# Substitutions in an antibody Fv against a helix-turn-helix transcriptional regulator

The starting design was an antibody Fv modelled against a helix-turn-helix transcriptional regulator, which it engaged through its VH loops. Structures and outcomes alike came from computation, and none was measured in an assay.

Target: MQNLVCESRQALAWSQQRLADELGVSRQTIISIERGRFDPSLPLAFRLAATFGTTLEELFFPEQDASSSDASVPPSTSPQSQP

Starting Fv: VH: EVQLQQSGAELVKAGASVKLSCPASGLIIKKNFMHWVKQRPEQGLEWIGRIFPLLGVTKFDPKFQGKATITADTSSNTAYLQLSSLTSEDTAVYYCARSRDGEELYWGQGTTLTVSS VL: DIQMTQSSSSFSVSLGDRVTITCKATEDIDNKLAWYQQKPGSAPRLLISGASTLQTGVPSRFSGSGSGKDYTLSITSLQTEDVATYYCQQYDDQPWTFGGGTKLEIK

Backbone model:
């Protein structure tokens, strides 16, 4: 499941270990969630949202969201100016 | 297509404040880090700071603490840079830029700020 | 804070030249290094990320290399459109910092 756990943690300048400690899980669990390879239990997902001060729906979203992939579109390679 | 559509040139008196805007299209600023960079000919490129708009969390280069405020309005998909107590040292081009997940910068076209005495 | 140094502020170059621009960090930045091209009146354009990853649509005459603290940008067979200022930037640790720039000028 795609999510913003990594970005949210980085915004707070927290290590993966610090977030793991906050939630009472292993660092490897945080890594797996950030990579989208492990879907947290619903209670853990709510605690993540609360820890970051956001909602579940803002933090986690379905894999089919092509806008998430498109948000990382590489910079223009043509000589055209940016915007 | 991603565009950072920065506002046009500004001429502002010393001592005043200015708020520069960076409306974005083709990306959701809530899901991105939004950065501001200052460019002066003799000083090169200087990173001012960034915001992660989902959380409203900012980080600044210490040189710009007290000078710069970075905000975002997720409903209008716009990032802002406010500069206070303007001096001639603030005359520069200011770039809005975005990054994802600690990656490199993708730049807007810049806004030229001129501070007159 | 990590300081970035580009040892040359300018080069006089001829069309068709091979040009090498260097960039040195004060700390190991783990290849988290970008190269930007900037032409007068324009915003910087990303050429290379991760020290060596060429961005889509950037001509193959550009290449990046290096590791640790020492990085290079190479341009083979210089073209007129390559006349610009080139900046390195580290994104390993905030505050993010830039090199002073290297300007290419036609001789």
């Amino acid at each position: 499941m795609q999510n913003l756990v990594c970005e949210s943690r980085q915004a707070l300048a927290w290590s993966q270990q610090r977030l793991a400690d906050e939630l009472g899980v292993s660092r490897q669990t945080i890594i797996s969630i950030e990579r989208g390879r492990f879907d947290p239990s619903l209670p853990l997902a709510f605690r993540l949202a609360a820890t970051f001060g956001t909602t579940l729906e803002e933090l986690f979203f379905p894999e089919q969201d092509a806008s998430s992939s498109d948000a990382s579109v590489p910079p223009s390679t043509s000589p055209q100016s940016q915007p | 297509e991603v565009q950072l559509q920065q506002s046009g040139a500004e001429l502002v008196k010393a001592g005043a404040s200015v708020k520069l805007s960076c409306p974005a299209s083709g990306l959701i600023i809530k899901k991105n880090f939004m950065h501001w960079v200052k460019q002066r000919p003799e000083q090169g490129l200087e990173w001012i700071g960034r915001i992660f708009p989902l959380l409203g969390v900012t980080k600044f280069d210490p040189k710009f603490q007290g000078k710069a405020t970075i905000t975002a309005d997720t409903s209008s998909n716009t990032a802002y840079l406010q500069l206070s107590s303007l001096t001639s040292e603030d005359t520069a081009v200011y770039y809005c830029a975005r990054s994802r997940d600690g990656e490199e910068l993708y730049w807007g076209q810049g806004t030229t700020l001129t501070v007159s005495s | 804070d990590i300081q970035m140094t580009q040892s040359s502020s300018s080069f006089s170059v001829s069309l068709g030249d091979r040009v090498t621009i260097t960039c040195k960090a004060t700390e190991d930045i783990d290849n988290k290094l970008a190269w930007y091209q900037q032409k007068p009146g324009s915003a910087p354009r990303l050429l290379i990320s991760g020290a060596s990853t060429l961005q889509t649509g950037v001509p193959s005459r550009f290449s990046g290399s290096g590791s640790g603290k020492d990085y290079t940008l190479s341009i083979t067979s210089l073209q007129t459109e390559d006349v610009a200022t080139y900046y390195c930037q580290q994104y390993d640790d905030q505050p993010w910092t830039f090199g002073g720039g290297t300007k290419l000028e036609i001789k």

Numbering runs sequentially along each chain. In CDR-H2, VH F52 lay against target E7, S8 and A11, VH L54 against target L4 and E58, and VH L55 against target S8, F52 and T54. VH V57 touched target A11, whose backbone accepted a hydrogen bond from VH R50.

In CDR-H1, VH K30 formed a salt bridge with target E58, VH K31 touched target L4, and VH F33 covered target E7, Q10 and A11. In CDR-H3, VH R100 reached target A71 and S72, while VH D101 sat against the like-charged target E7. Each step was compared with the parent sequence, the best design up to that point.

## Step 1: VH F52→I + L54→H + L55→I

With VH F52→I + L54→H + L55→I in place, predicted binding was much weaker than for the starting design. The model could not place the variant reliably. All three residues had packed against the target, so reshaping them together probably spoiled the fit of CDR-H2.

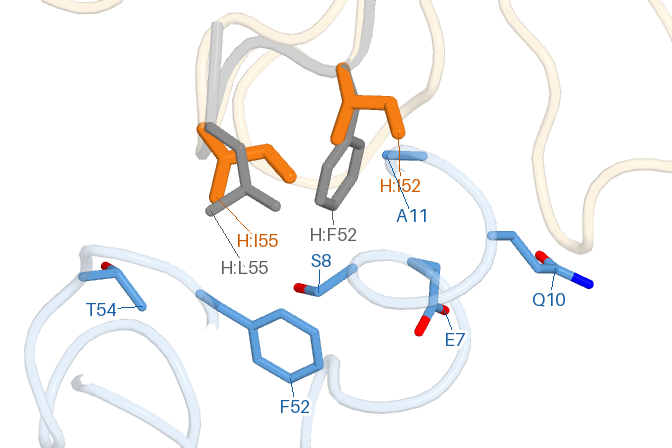
VH F52→I + L55→I laid onto the earlier pose near target E7, S8, A11, F52 and T54, with old side chains gray, new ones orange and target residues blue. Only one of the repeated predictions is pictured each time, with dashes for its possible hydrogen bonds; a bond that most other predictions lack is treated as absent in the text.

## Step 2: VH K31→R + F33→I + VL D93→G

With VH K31→R + F33→I + VL D93→G applied, predicted binding was enhanced, and this became the parent sequence. VH R31 kept the contact with target L4 and added packing on target F61 and a salt bridge to target D65, as suits arginine's longer reach and flat, charged tip. The smaller VH I33 touched only target E7. The pose shifted, bringing VH F52 onto target L4, while VL 93 made no lasting contact in either form. No substitution was isolated, so the three share the credit.

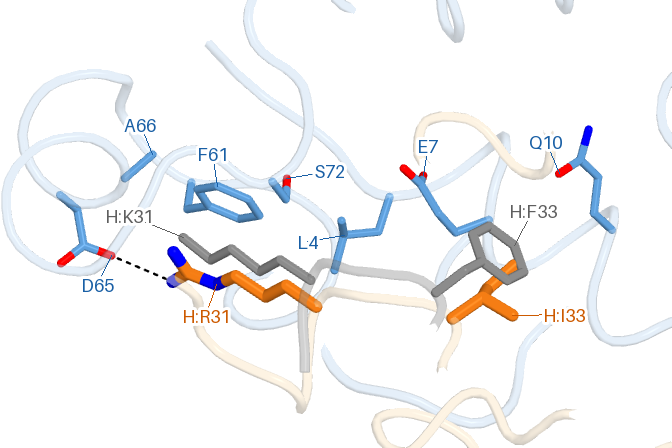
VH K31→R + F33→I with target L4, E7, Q10, F61 and D65.

## Step 3: VH R31→K + I33→F + L54→F

VH R31→K + I33→F + L54→F left the modelled hold on the target far looser than the parent's. VH K31 lost target F61 and D65. VH F33 touched target A11 as well as E7, and VH F54 spread from target E58 onto L4, T54 and L59. However, the pose moved, parting VH R50 from target A11 and VH F52 from target L4. The added aromatic bulk may have displaced more useful contacts.

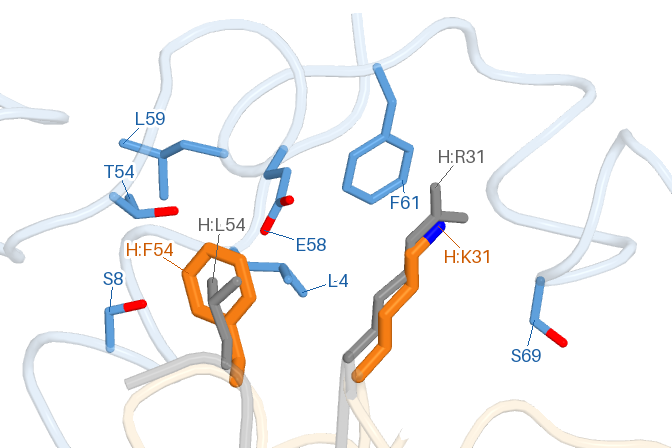
VH L54→F + R31→K with target L4, T54, E58, L59 and F61.

## Step 4: VH I33→R + R50→E + L54→G + R100→W

VH I33→R + R50→E + L54→G + R100→W lowered predicted affinity sharply, and no dependable pose emerged. In the parent, VH R50 had donated hydrogen bonds to the backbone of target Q10 and A11, which a glutamate side chain cannot do. Glycine also removed the side chain that VH L54 had laid on target E58. Either loss could have contributed, as could the larger residues at VH 33 and 100.

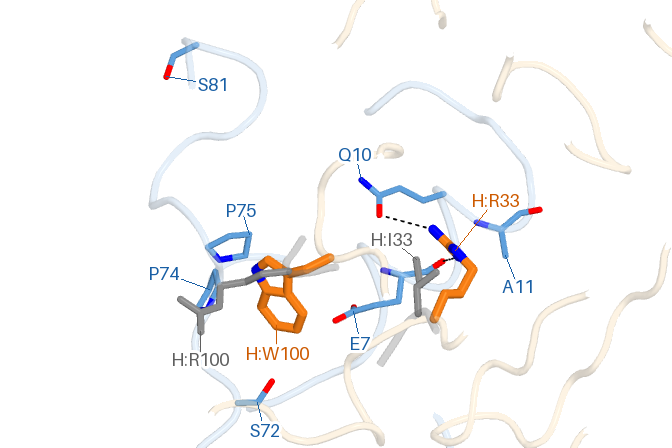
VH R100→W + I33→R with target E7, Q10, A11 and S72.

## Step 5: VH R50→H

With VH R50→H in place, predicted binding was stronger than for the parent sequence, and the substitution was carried forward. Histidine kept the packing and backbone hydrogen bond at target A11 but gave up the bond to target Q10. The pose shifted, and VH R31 lost its salt bridge to target D65. These losses do not explain the gain, though a more compact side chain may fit better here.

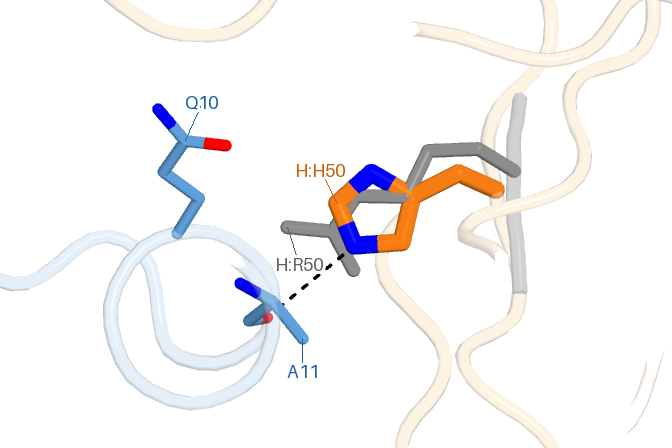
VH R50→H with target Q10 and A11.

## Step 6: VH R100→N

With VH R100→N applied, predicted binding was maintained, and the parent sequence stayed. Neither arginine nor asparagine had a persistent contact with the target, so the positive charge appeared dispensable in this pose.

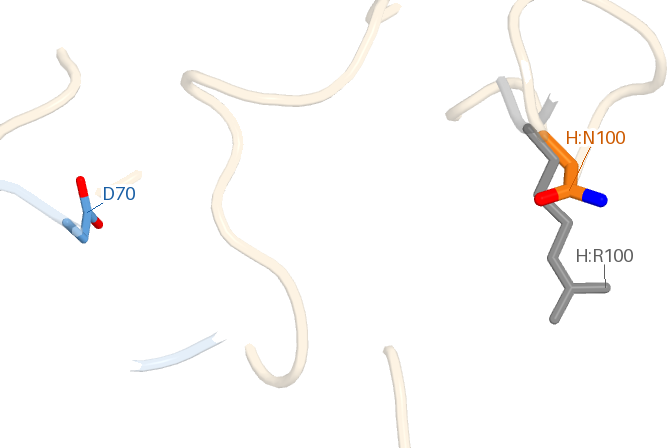
VH R100→N with target D70.

## Step 7: VH N32→E + L54→M + L55→S + VL Q94→E

VH N32→E + L54→M + L55→S + VL Q94→E left the predicted hold far looser, with no trustworthy pose. Serine was probably too small and polar to replace VH L55 against target S8, F52 and T54. The two glutamates, at positions with little or no previous contact, also brought negative charge toward an already acidic surface. These effects could not be separated from that of VH M54.

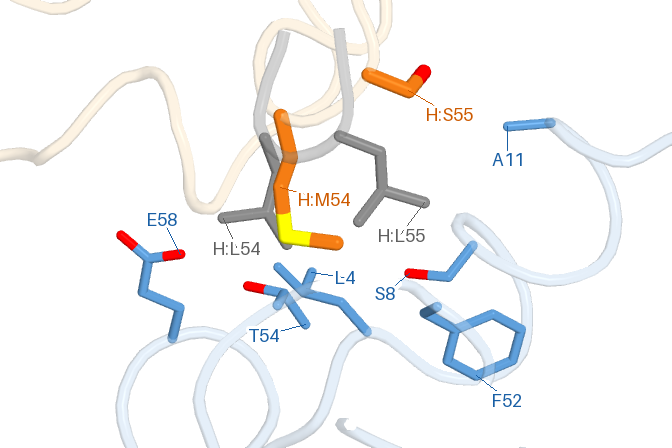
VH L54→M + L55→S with target L4, S8, F52, T54 and E58.

## Step 8: VH K30→R + D101→G + L105→P

VH K30→R + D101→G + L105→P neither raised nor lowered predicted affinity, and the set was not kept. VH R30 preserved the salt bridge to target E58. VH G101 replaced the like-charge pairing with a backbone hydrogen bond to target E7, which VH R100 also reached by a salt bridge in the shifted pose. VH 105 stayed out of contact. The new bonds looked favorable, and the contacts do not show why no gain followed.

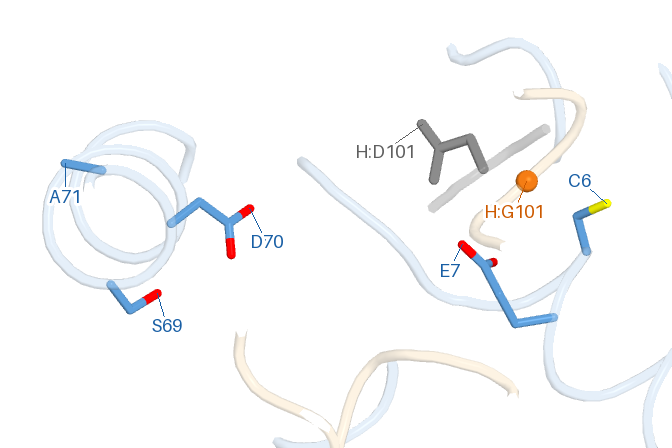
VH D101→G with target C6, E7 and D70.

## Step 9: VH R31→K + L54→R + D101→H + VL Q94→M

With VH R31→K + L54→R + D101→H + VL Q94→M in place, computed binding was much weaker than for the parent sequence. VH R54 gained a salt bridge and a hydrogen bond to target E58, and VL M94 rested on target A13. VH H101 removed the charge conflict but only grazed target C6 and E7, and VH K31 again lost target F61. That loss, or the cost of burying a charge at VH 54, may have outweighed the new bonds.

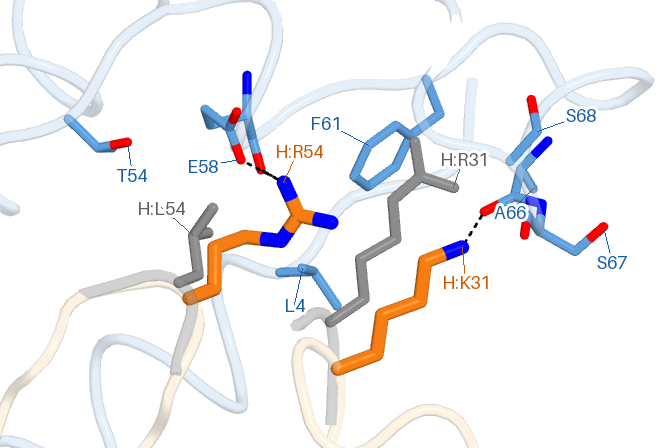
VH R31→K + L54→R with target L4, T54, E58 and F61.

## Step 10: VH L27→F + H50→L + D101→G + E104→P

With VH L27→F + H50→L + D101→G + E104→P applied, predicted binding was enhanced, and the variant became the parent sequence. VH G101 again exchanged repulsion for a backbone hydrogen bond to target E7. VH L50 gave up histidine's contacts with target A11, which were evidently not essential. VH 27 and 104 had no stable target contact before or after, and may have acted through loop shape or, for VH 104, removal of another negative charge. Glycine cannot take sole credit, since it had also been present in the neutral step 8.

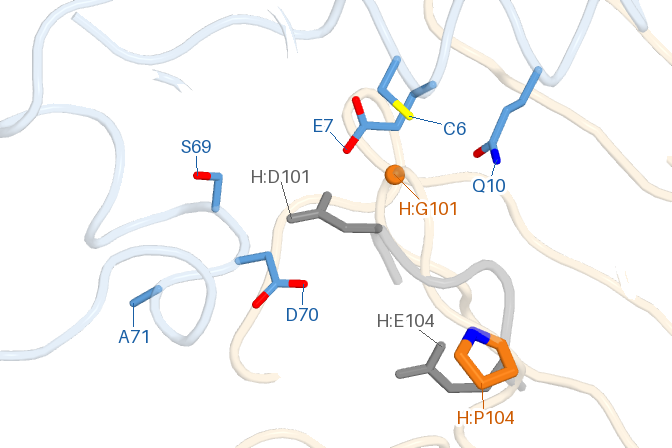
VH D101→G + E104→P with target C6, E7, Q10 and D70.

## Step 11: VH R100→H

VH R100→H left the modelled hold as it was, and was not adopted. Arginine had only brushed target E7, Q10 and D70. Histidine formed a hydrogen bond to target E7, but the backbone bond from VH G102 to target Q10 disappeared, so the two changes may have cancelled.

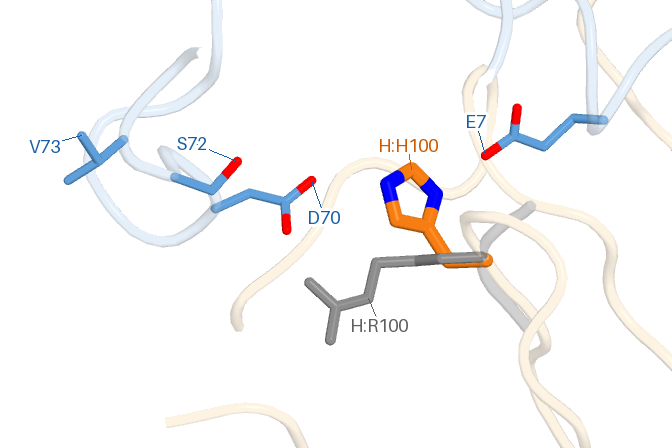
VH R100→H with target E7, D70 and S72.

## Step 12: VH R31→Q + I33→V + L55→I + R100→K

VH R31→Q + I33→V + L55→I + R100→K lowered predicted affinity relative to the parent sequence. VH V33 and I55 kept their predecessors' partners, and VH K100 remained marginal. VH Q31 retained target L4 but lost target F61 and a hydrogen bond to the backbone of target D65. This was the clearest loss, and a new bond from VL Q94 to target A11 in the shifted pose apparently did not make up for it.

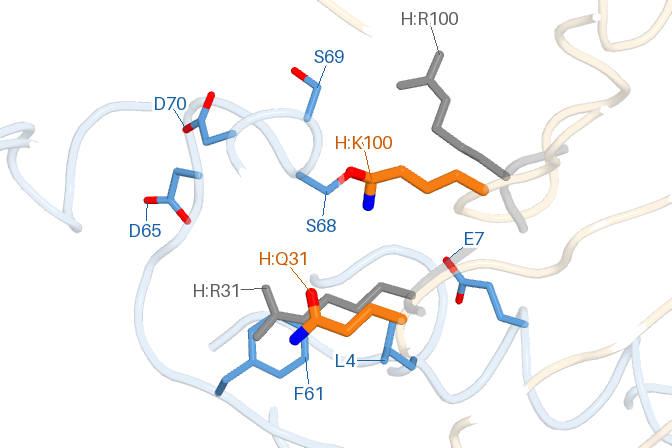
VH R31→Q + R100→K with target L4, E7, F61 and D65.

## Step 13: VH I28→V + F52→W + L54→R

With VH I28→V + F52→W + L54→R in place, predicted binding was far weaker, and the pose was uncertain. VH F52 had fitted against target L4, E7, S8 and A11, where tryptophan may have been too large. Arginine also put a charge where VH L54 had met the nonpolar target L4. VH I28 had made no regular contact.

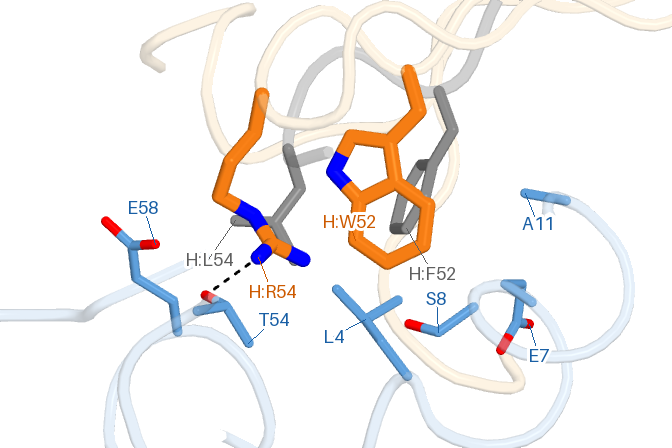
VH F52→W + L54→R with target L4, E7, S8, A11 and E58.

## Step 14: VH R31→Y + L55→V + K59→H + G101→F

With VH R31→Y + L55→V + K59→H + G101→F applied, expected binding was greatly reduced, and the model settled on no reliable arrangement. Every position had been in contact, including VH K59 with target L12. Valine shortened the reach toward target F52, tyrosine removed arginine's charged tip, and phenylalanine may have crowded the backbone's approach to target E7.

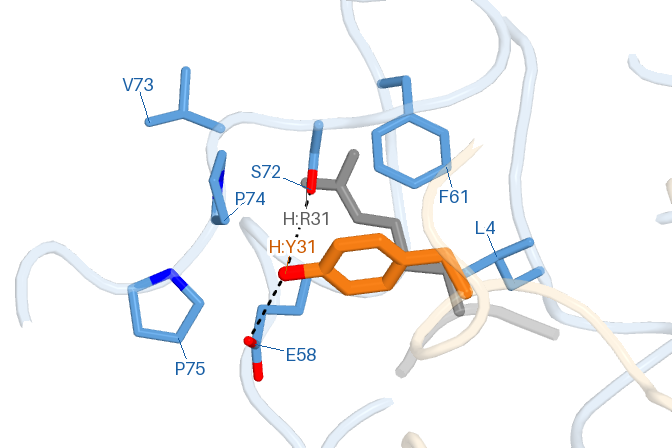
VH R31→Y with target L4, E58 and F61.

## Step 15: VH I28→D + F52→N + V57→M + R100→Q

VH I28→D + F52→N + V57→M + R100→Q left the predicted hold far looser, with no well-defined pose. VH 100 had tolerated other polar residues, so suspicion falls more on the loss of the VH F52 ring. A longer side chain at VH 57 against target A11, or the new charge at VH 28, could also have mattered.

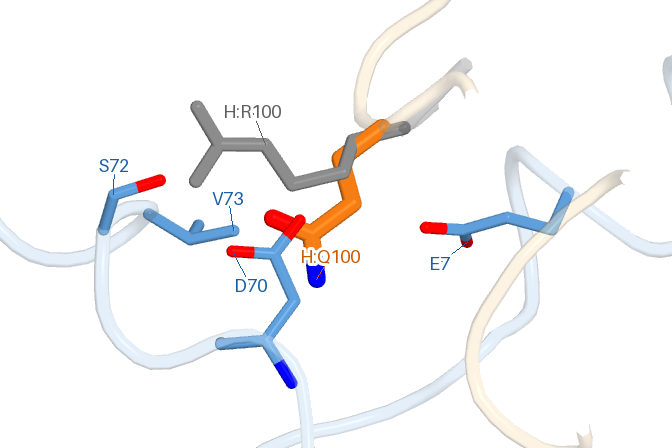
VH R100→Q laid onto the earlier pose near target E7, D70 and S72.

## Step 16: VH F27→L + I28→L + R98→W + G101→T

VH F27→L + I28→L + R98→W + G101→T lowered computed affinity steeply. VH T101 touched target C6 and hydrogen-bonded to target E7, VH W98 reached target A71, and VH L28 skimmed target S68 and S69. The pose shifted, however, separating VH K59 from target L12 and VH G102 from target Q10. The substitutions may have reshaped the loops at the expense of these established contacts.

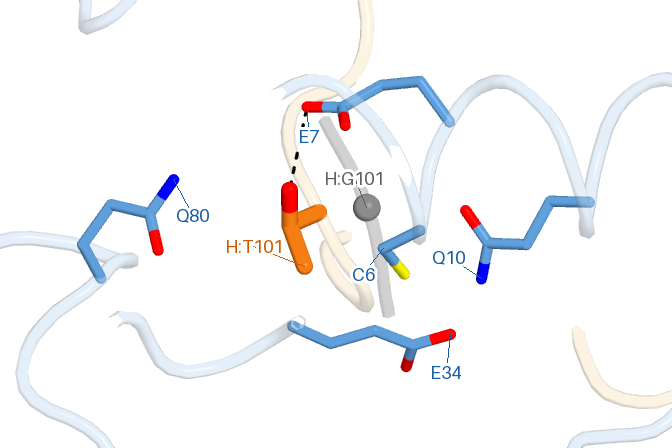
VH G101→T with target C6, E7 and Q10.

## Step 17: VH F27→S

With VH F27→S in place, predicted binding was weaker than for the parent sequence. Neither residue held a contact with the target, yet the pose moved and VH G102 lost its backbone hydrogen bond to target Q10. A large hydrophobic residue here probably supports the loops from within the Fv.

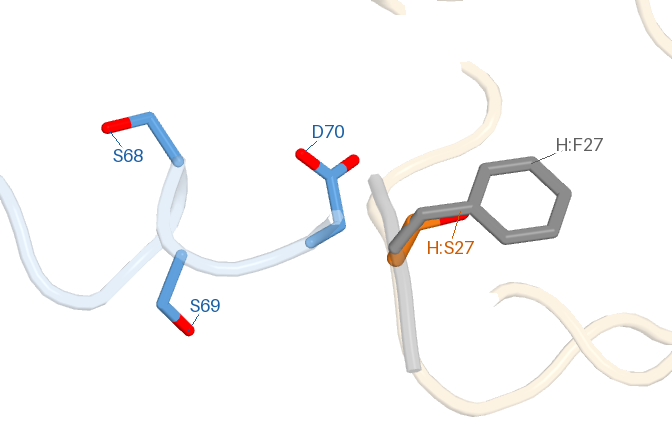
VH F27→S with target S68, S69 and D70.

## The resulting design and the target's preferences

The best design came from step 10. It carried VH L27→F + K31→R + F33→I + R50→L + D101→G + E104→P + VL D93→G, had a confidently modelled interface, and was predicted to bind far better than the start.

Final Fv: VH: EVQLQQSGAELVKAGASVKLSCPASGFIIKRNIMHWVKQRPEQGLEWIGLIFPLLGVTKFDPKFQGKATITADTSSNTAYLQLSSLTSEDTAVYYCARSRGGEPLYWGQGTTLTVSS VL: DIQMTQSSSSFSVSLGDRVTITCKATEDIDNKLAWYQQKPGSAPRLLISGASTLQTGVPSRFSGSGSGKDYTLSITSLQTEDVATYYCQQYDGQPWTFGGGTKLEIK

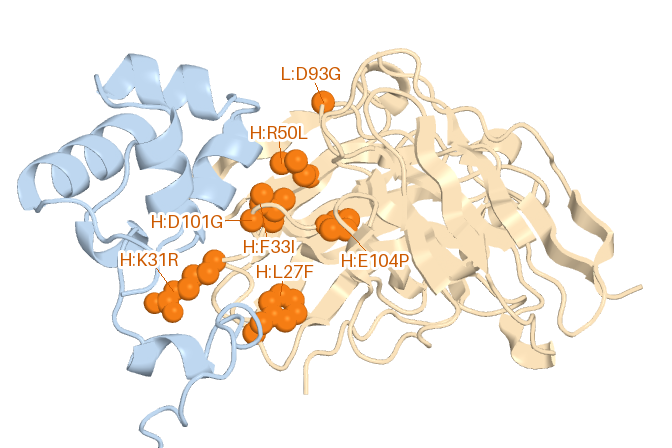
The final complex, with the target pale blue, the Fv pale orange and side chains that differ from the start as orange spheres.

The predictions favored a hydrophobic CDR-H2, with VH F52, L54, L55 and V57 covering target L4, S8, A11, F52 and T54. Every variant that altered these residues fared worse, though always alongside other substitutions. Next to this patch, they favored a basic residue at VH 30 for target E58, and arginine at VH 31 to span target L4, F61 and D65.

Along the target helix bearing E7 and Q10, the preferred design used isoleucine at VH 33 and backbone hydrogen bonds from VH G101 and G102, with VL Q94 also bonding to target Q10. VH 50 did better with histidine than arginine and accommodated leucine, VH 100 tolerated asparagine or histidine, and VH 27 preferred phenylalanine to serine.

The predictions argued against resizing or adding polarity to the CDR-H2 patch, replacing VH R31, or keeping an acidic side chain beside target E7. Additional contacts were no guarantee of a predicted gain, especially when existing ones were displaced.